User: The target is a phosphotransferase from Desulfovibrionaceae: MATLDEKIAELNRKYAAALGGRVAEIEAHLKAYESGGTANDLEKLYKAAHAVAGSARTFGLPEVTLKAKELELAARDYSDTKILHEKLSALKDCISS

The starting antibody Fv is: VH: EVQLVQSGAEVKKPGSSVKVSCKASGGTSRRYFISWVRQAPGQGLEWMGVIYNINGRLNYAQKFQGRVTITADESTSTAYMELSSLRSEDTAVYYCARLDIRFSGGGGSGYWGQGTLVTVSS VL: NFMLTQPHSVSESPGKTVTISCTRSSGKMKIPNAQWYQQRPGSAPTTVIYDDSKRPSGVPDRFSGSIDSSSNSASLTISGLKTEDEADYYCQSIYYARLLEVFGGGTKLTVL

Reply: All structures and outcomes here are computed predictions, not measurements.

User: Numbering each chain sequentially, what does heavy R57->Y do?

Reply: Heavy R57, in CDR-H2, hydrogen-bonds to the target's Y78 backbone and lies against S79 and D80. The variant ranks far worse than the start, which remains the running best. No reliable pose emerges; a rigid ring probably cannot mimic arginine's flexible, charged reach.

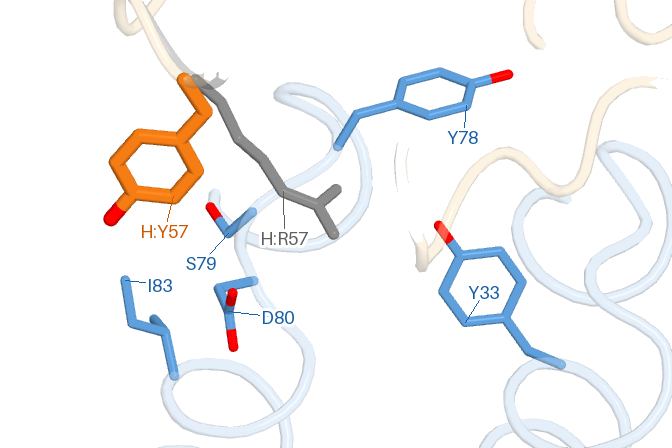
Heavy R57->Y is overlaid on the earlier pose near target Y78, S79 and D80, with the old side chain gray, the new orange and the target blue. In every panel, a dashed line is a polar contact in that particular model; a bond that most other predictions lack is treated as absent in the text.

User: What about heavy Y52->F + light P32->Y?

Reply: Heavy Y52 rests against target D77 and Y78, and light P32, in CDR-L1, against target G36 and T38. The pair comes out ahead in the prediction and becomes the running best. Heavy F52 keeps only D77, light Y32 keeps both neighbours, and light M29 leaves target S35. These contacts don't explain the gain, and neither replacement can be credited alone.

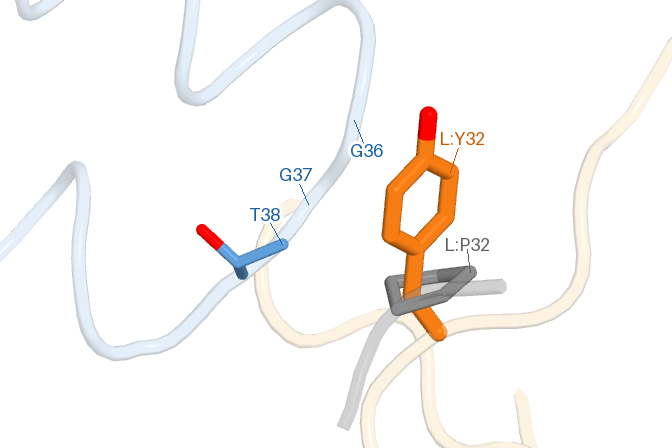
Light P32->Y is shown beside target G36, G37 and T38.

User: And heavy F103->H?

Reply: Heavy F103, in CDR-H3, nestles among target L42, E43, Y46, R76 and Y78. Histidine is expected to reduce affinity sharply and is not kept. It only grazes Y46 and R76, suggesting that a polar ring suits this partly hydrophobic patch poorly.

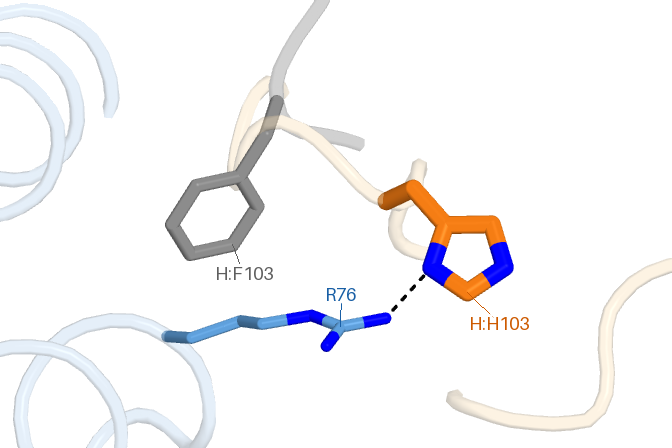
Heavy F103->H appears near target R76, with the old binder overlaid on the new pose.

User: How does heavy F103->Q fare?

Reply: It replaces the same ring, which spans two target helices. The variant ranks worse, so phenylalanine stays. Glutamine finds no stable contact, perhaps because its flexible amide lacks a partner here.

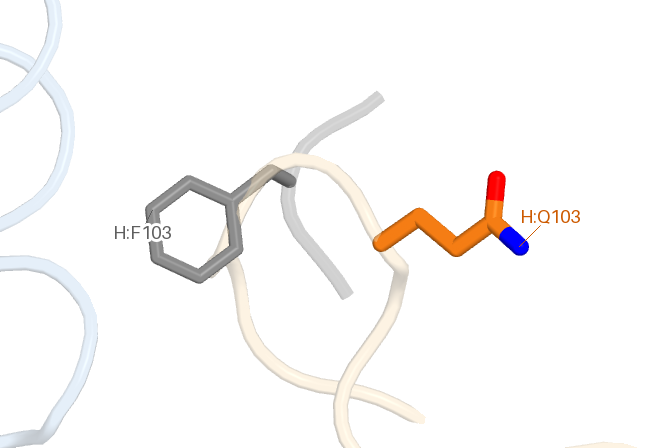
Heavy F103->Q is overlaid in the new pose, with no target residue close enough to draw.

User: What happens with light Y95->N?

Reply: Light Y95, in CDR-L3, only brushes target G36 and G37. The variant is superior by the score and becomes the running best. Asparagine brushes the same glycines, while light K30 gains a salt bridge to target D41 and light Y32 moves from target T38 to N40. The smaller residue may let neighbouring loops settle differently.

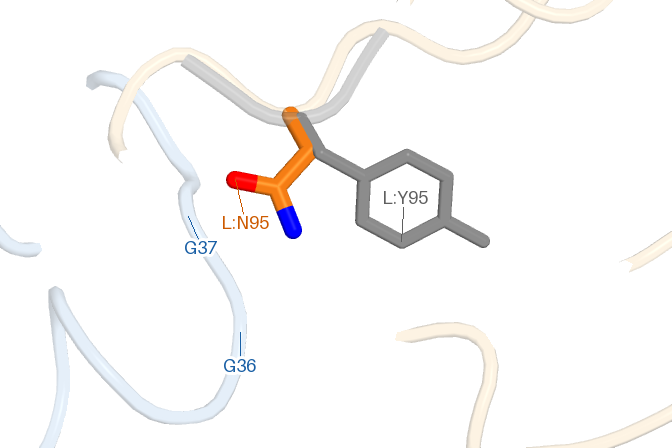
Light Y95->N is shown with target G36 and G37.

User: And heavy I54->L?

Reply: Heavy I54, in CDR-H2, scarcely reaches target D77. The variant ranks about level, leaving the running best unchanged. Leucine sits more fully against D77, but hydrophobic contact with an aspartate probably adds little.

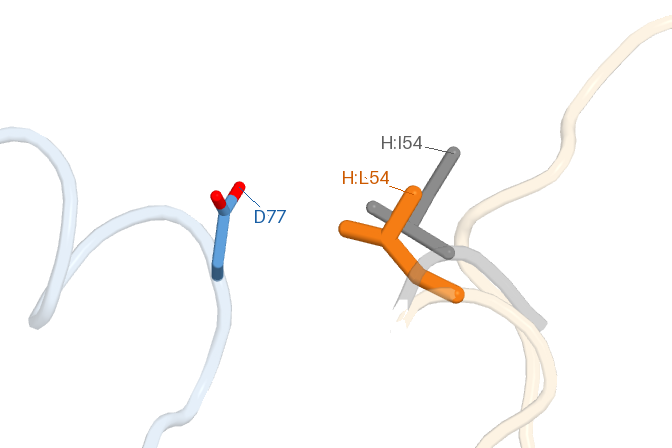
Heavy I54->L is shown beside target D77.

User: What does light Y32->P do?

Reply: Light Y32 now leans on target N40. Predicted affinity is essentially unchanged, and tyrosine stays. Proline skims target G36 and T38, the light K30 salt bridge disappears, and the heavy G106 backbone hydrogen-bonds to target E43. These changes may offset each other.

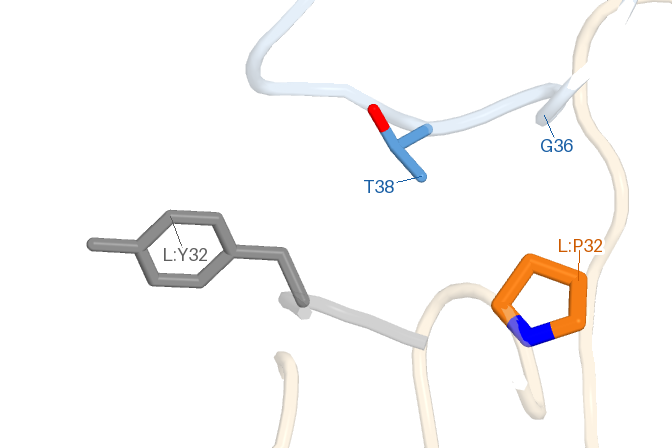
Light Y32->P is overlaid in the new pose near target G36 and T38.

User: How about heavy I54->L + heavy I101->V + light Y32->P?

Reply: Heavy I54 grazes target D77, heavy I101 in CDR-H3 presses on target Y78, and light Y32 meets target N40. The combination ranks better and becomes the running best. Leucine contacts D77, valine keeps Y78, and proline skims target G36 through T38. Light N33 gains hydrogen bonds to the target's G37 and A39 backbones, while light K30 loses its salt bridge. Leucine and proline are each neutral alone, so the gain may come from valine or from the replacements acting together.

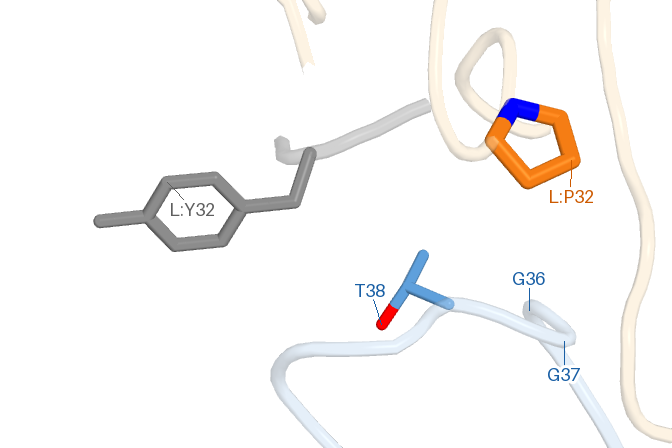
Light Y32->P is overlaid in the new pose beside target G36, G37 and T38.

User: And heavy N55->S + heavy R57->K + light A97->K?

Reply: Heavy N55 and R57 hydrogen-bond to the target's D77 and Y78 backbones respectively, and R57 now also forms a salt bridge with target D80. Light A97 holds target Y33 through packing and a backbone hydrogen bond. The variant comes out far behind in the prediction and is dropped. It has no dependable pose. Lysine's charge may not substitute for arginine's hydrogen-bonding geometry, but any of the three could be responsible.

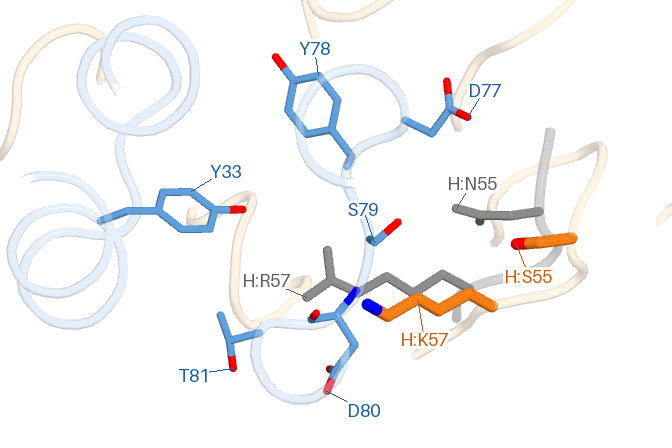
Heavy N55->S + heavy R57->K is overlaid on the earlier pose near target Y33 and D77 through T81.

User: What about heavy F103->S?

Reply: Heavy F103 now touches target L42, E43, Y46, A75, R76 and Y78. The variant ranks about the same and is not adopted. Serine hardly reaches Y46 and R76, but heavy R31 gains a hydrogen bond to the target's R76 backbone, and the heavy G106 backbone gains one to target Y78. These may compensate for the lost packing, so the ring appears dispensable in this background.

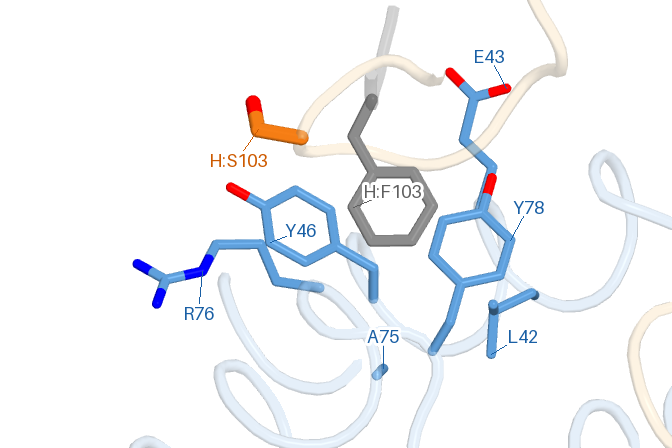
Heavy F103->S is shown among target L42, E43, Y46, A75, R76 and Y78.

User: And light R98->Y?

Reply: Light R98, in CDR-L3, makes glancing contact with target E34. Expected affinity hardly moves, so arginine stays. Tyrosine touches E34 just as lightly, suggesting a peripheral position.

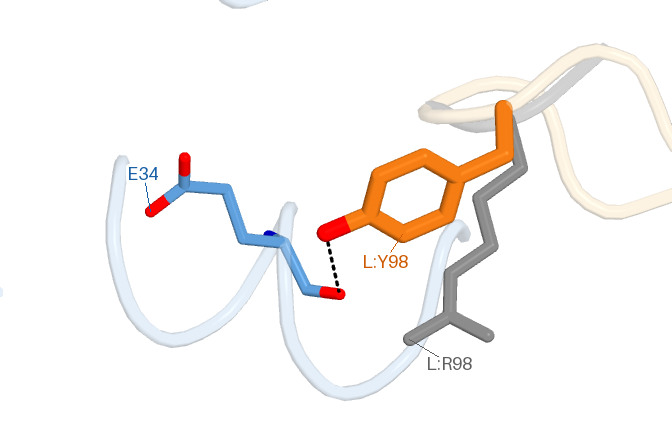
Light R98->Y is shown near target E34.

User: How does heavy R31->W + light Y96->F compare?

Reply: Heavy R31, in CDR-H1, forms a salt bridge with target D77 but lies against the like-charged R76. Light Y96 contacts target Y33, A39 and Y78, and its backbone hydrogen-bonds to target Y33 and G37. The pair is about even by the score and is not kept. Tryptophan lies on R76 and hydrogen-bonds to its backbone and to D77, plausibly giving up attraction and repulsion together. Phenylalanine preserves the tyrosine's contacts, so the hydroxyl seems unnecessary. Elsewhere, the heavy V101 backbone bonds to target Y78, and heavy F103 loses target A75.

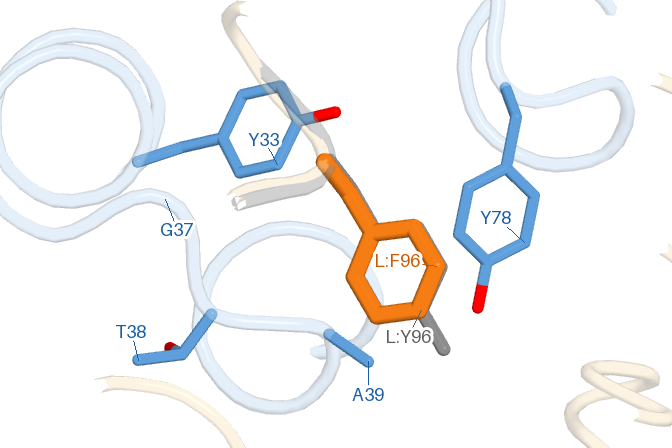
Light Y96->F is shown with target Y33, G37, T38, A39 and Y78.

User: What does heavy F33->Y do?

Reply: Heavy F33, in CDR-H1, sits against target Y78. The variant is inferior by the score and is set aside. Tyrosine keeps that contact, and heavy R31 gains a hydrogen bond to the target's R76 backbone, so the contacts don't explain the loss. The added hydroxyl may be costly to bury.

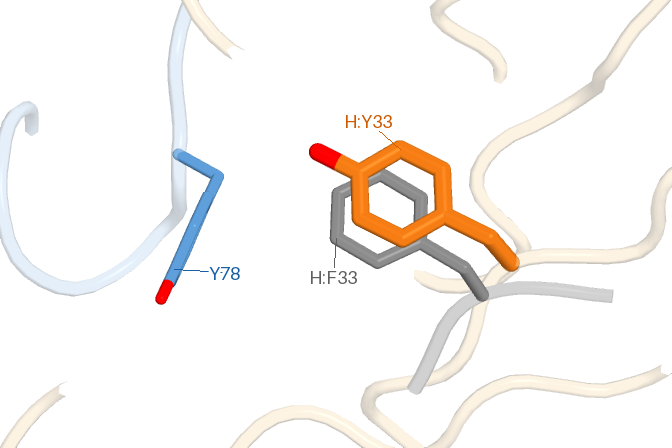
Heavy F33->Y is shown against target Y78.

User: And heavy R57->S + light I94->P?

Reply: Heavy R57 engages target Y78, S79 and D80, while light I94, in CDR-L3, just brushes target G37. The pair is expected to reduce affinity greatly and is discarded. No trustworthy pose results, as with the other variants lacking heavy R57. That points to the arginine, although proline could also distort its own loop.

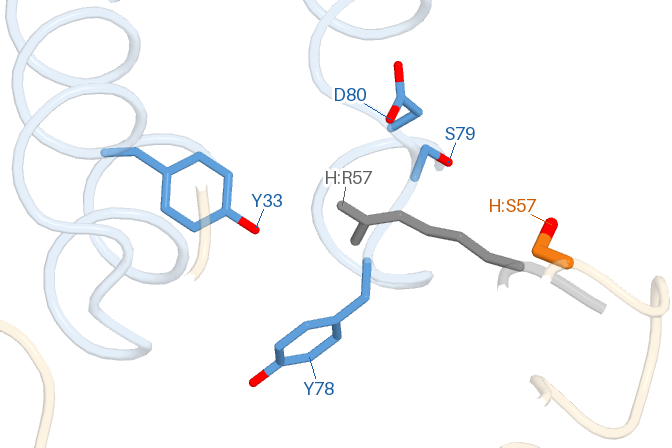
Heavy R57->S is overlaid on the earlier pose near target Y33, Y78, S79 and D80.

User: What about heavy F103->D + light A97->Y?

Reply: Heavy F103 occupies the patch around target Y46 and R76, and light A97 holds target Y33. The variant ranks far worse and is not kept. The pose shifts: the heavy D103 backbone hydrogen-bonds to the target's own R57, while light Y97 bonds to the target's N12 backbone and touches A16 and L61. The salt bridges to target D77 and D80 vanish. A negative charge near target E43, extra bulk near target Y33, or both may displace the binder.

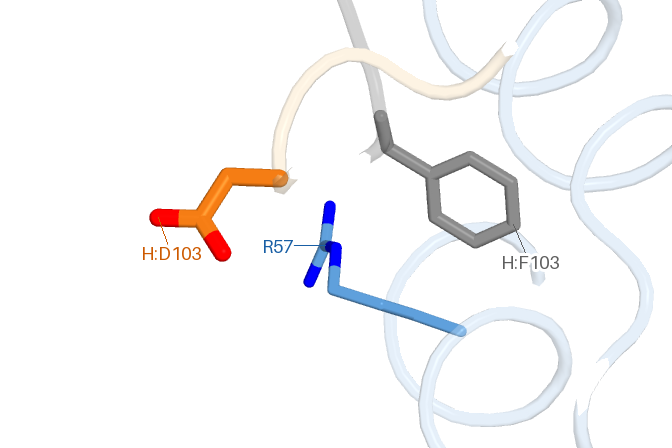
Heavy F103->D is overlaid in the new pose beside target R57.

User: And heavy V101->T?

Reply: Heavy V101 rests on target Y78. The variant comes out level in the prediction, and valine stays. Threonine keeps the contact, probably because its branched shape is similar. Heavy R102 gains contact with target A39 and a hydrogen bond to N40, while heavy F103 loses target A75.

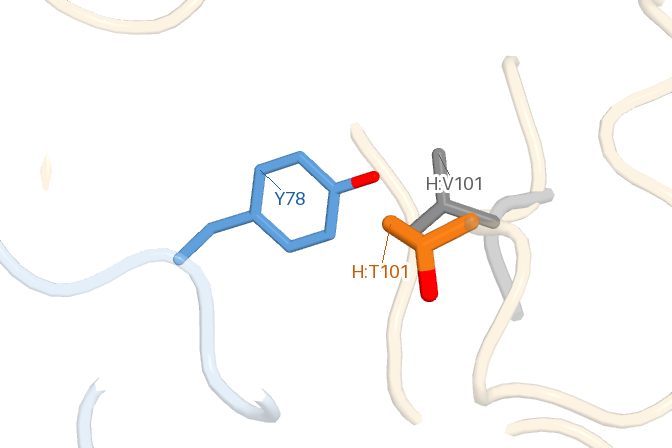
Heavy V101->T is shown beside target Y78.

User: Which design is best overall, and what does this target want?

Reply: The best carries heavy Y52->F + heavy I54->L + heavy I101->V + light Y95->N and ranks far better than the start, with a confidently predicted interface: VH: EVQLVQSGAEVKKPGSSVKVSCKASGGTSRRYFISWVRQAPGQGLEWMGVIFNLNGRLNYAQKFQGRVTITADESTSTAYMELSSLRSEDTAVYYCARLDVRFSGGGGSGYWGQGTLVTVSS VL: NFMLTQPHSVSESPGKTVTISCTRSSGKMKIPNAQWYQQRPGSAPTTVIYDDSKRPSGVPDRFSGSIDSSSNSASLTISGLKTEDEADYYCQSINYARLLEVFGGGTKLTVL

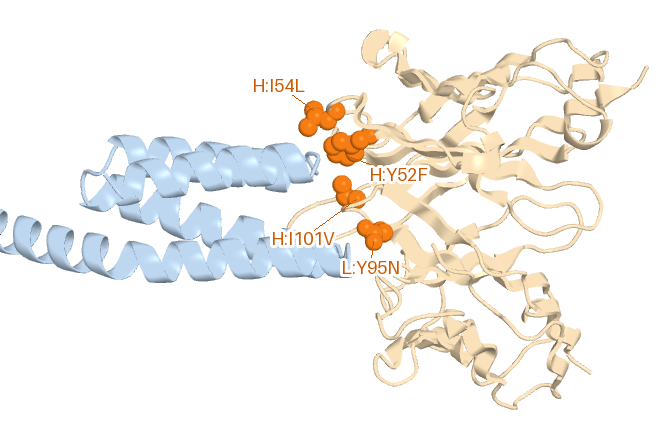
The whole complex shows the target in pale blue and the binder in pale orange, with side chains that differ from the start as orange spheres.

The predictions favor a binder that surrounds target Y78 with hydrophobic side chains: phenylalanine at heavy 33, aromatic rings at heavy 52 and light 96, and a small branched residue at heavy 101. They favor arginine at heavy 57, reaching the target's Y78 backbone and D80. Heavy N55, light N33 and the backbones of light Y96 and A97 supply further hydrogen bonds, though no variant isolates their value. Asparagine is preferred to tyrosine at light 95, while light 32 and 98 tolerate the alternatives tried. At heavy 103, phenylalanine packs broadly, yet serine ranks similarly.

They disfavor replacing heavy R57, adding a hydroxyl at heavy 33, placing histidine or glutamine at heavy 103, and pairing aspartate there with tyrosine at light 97.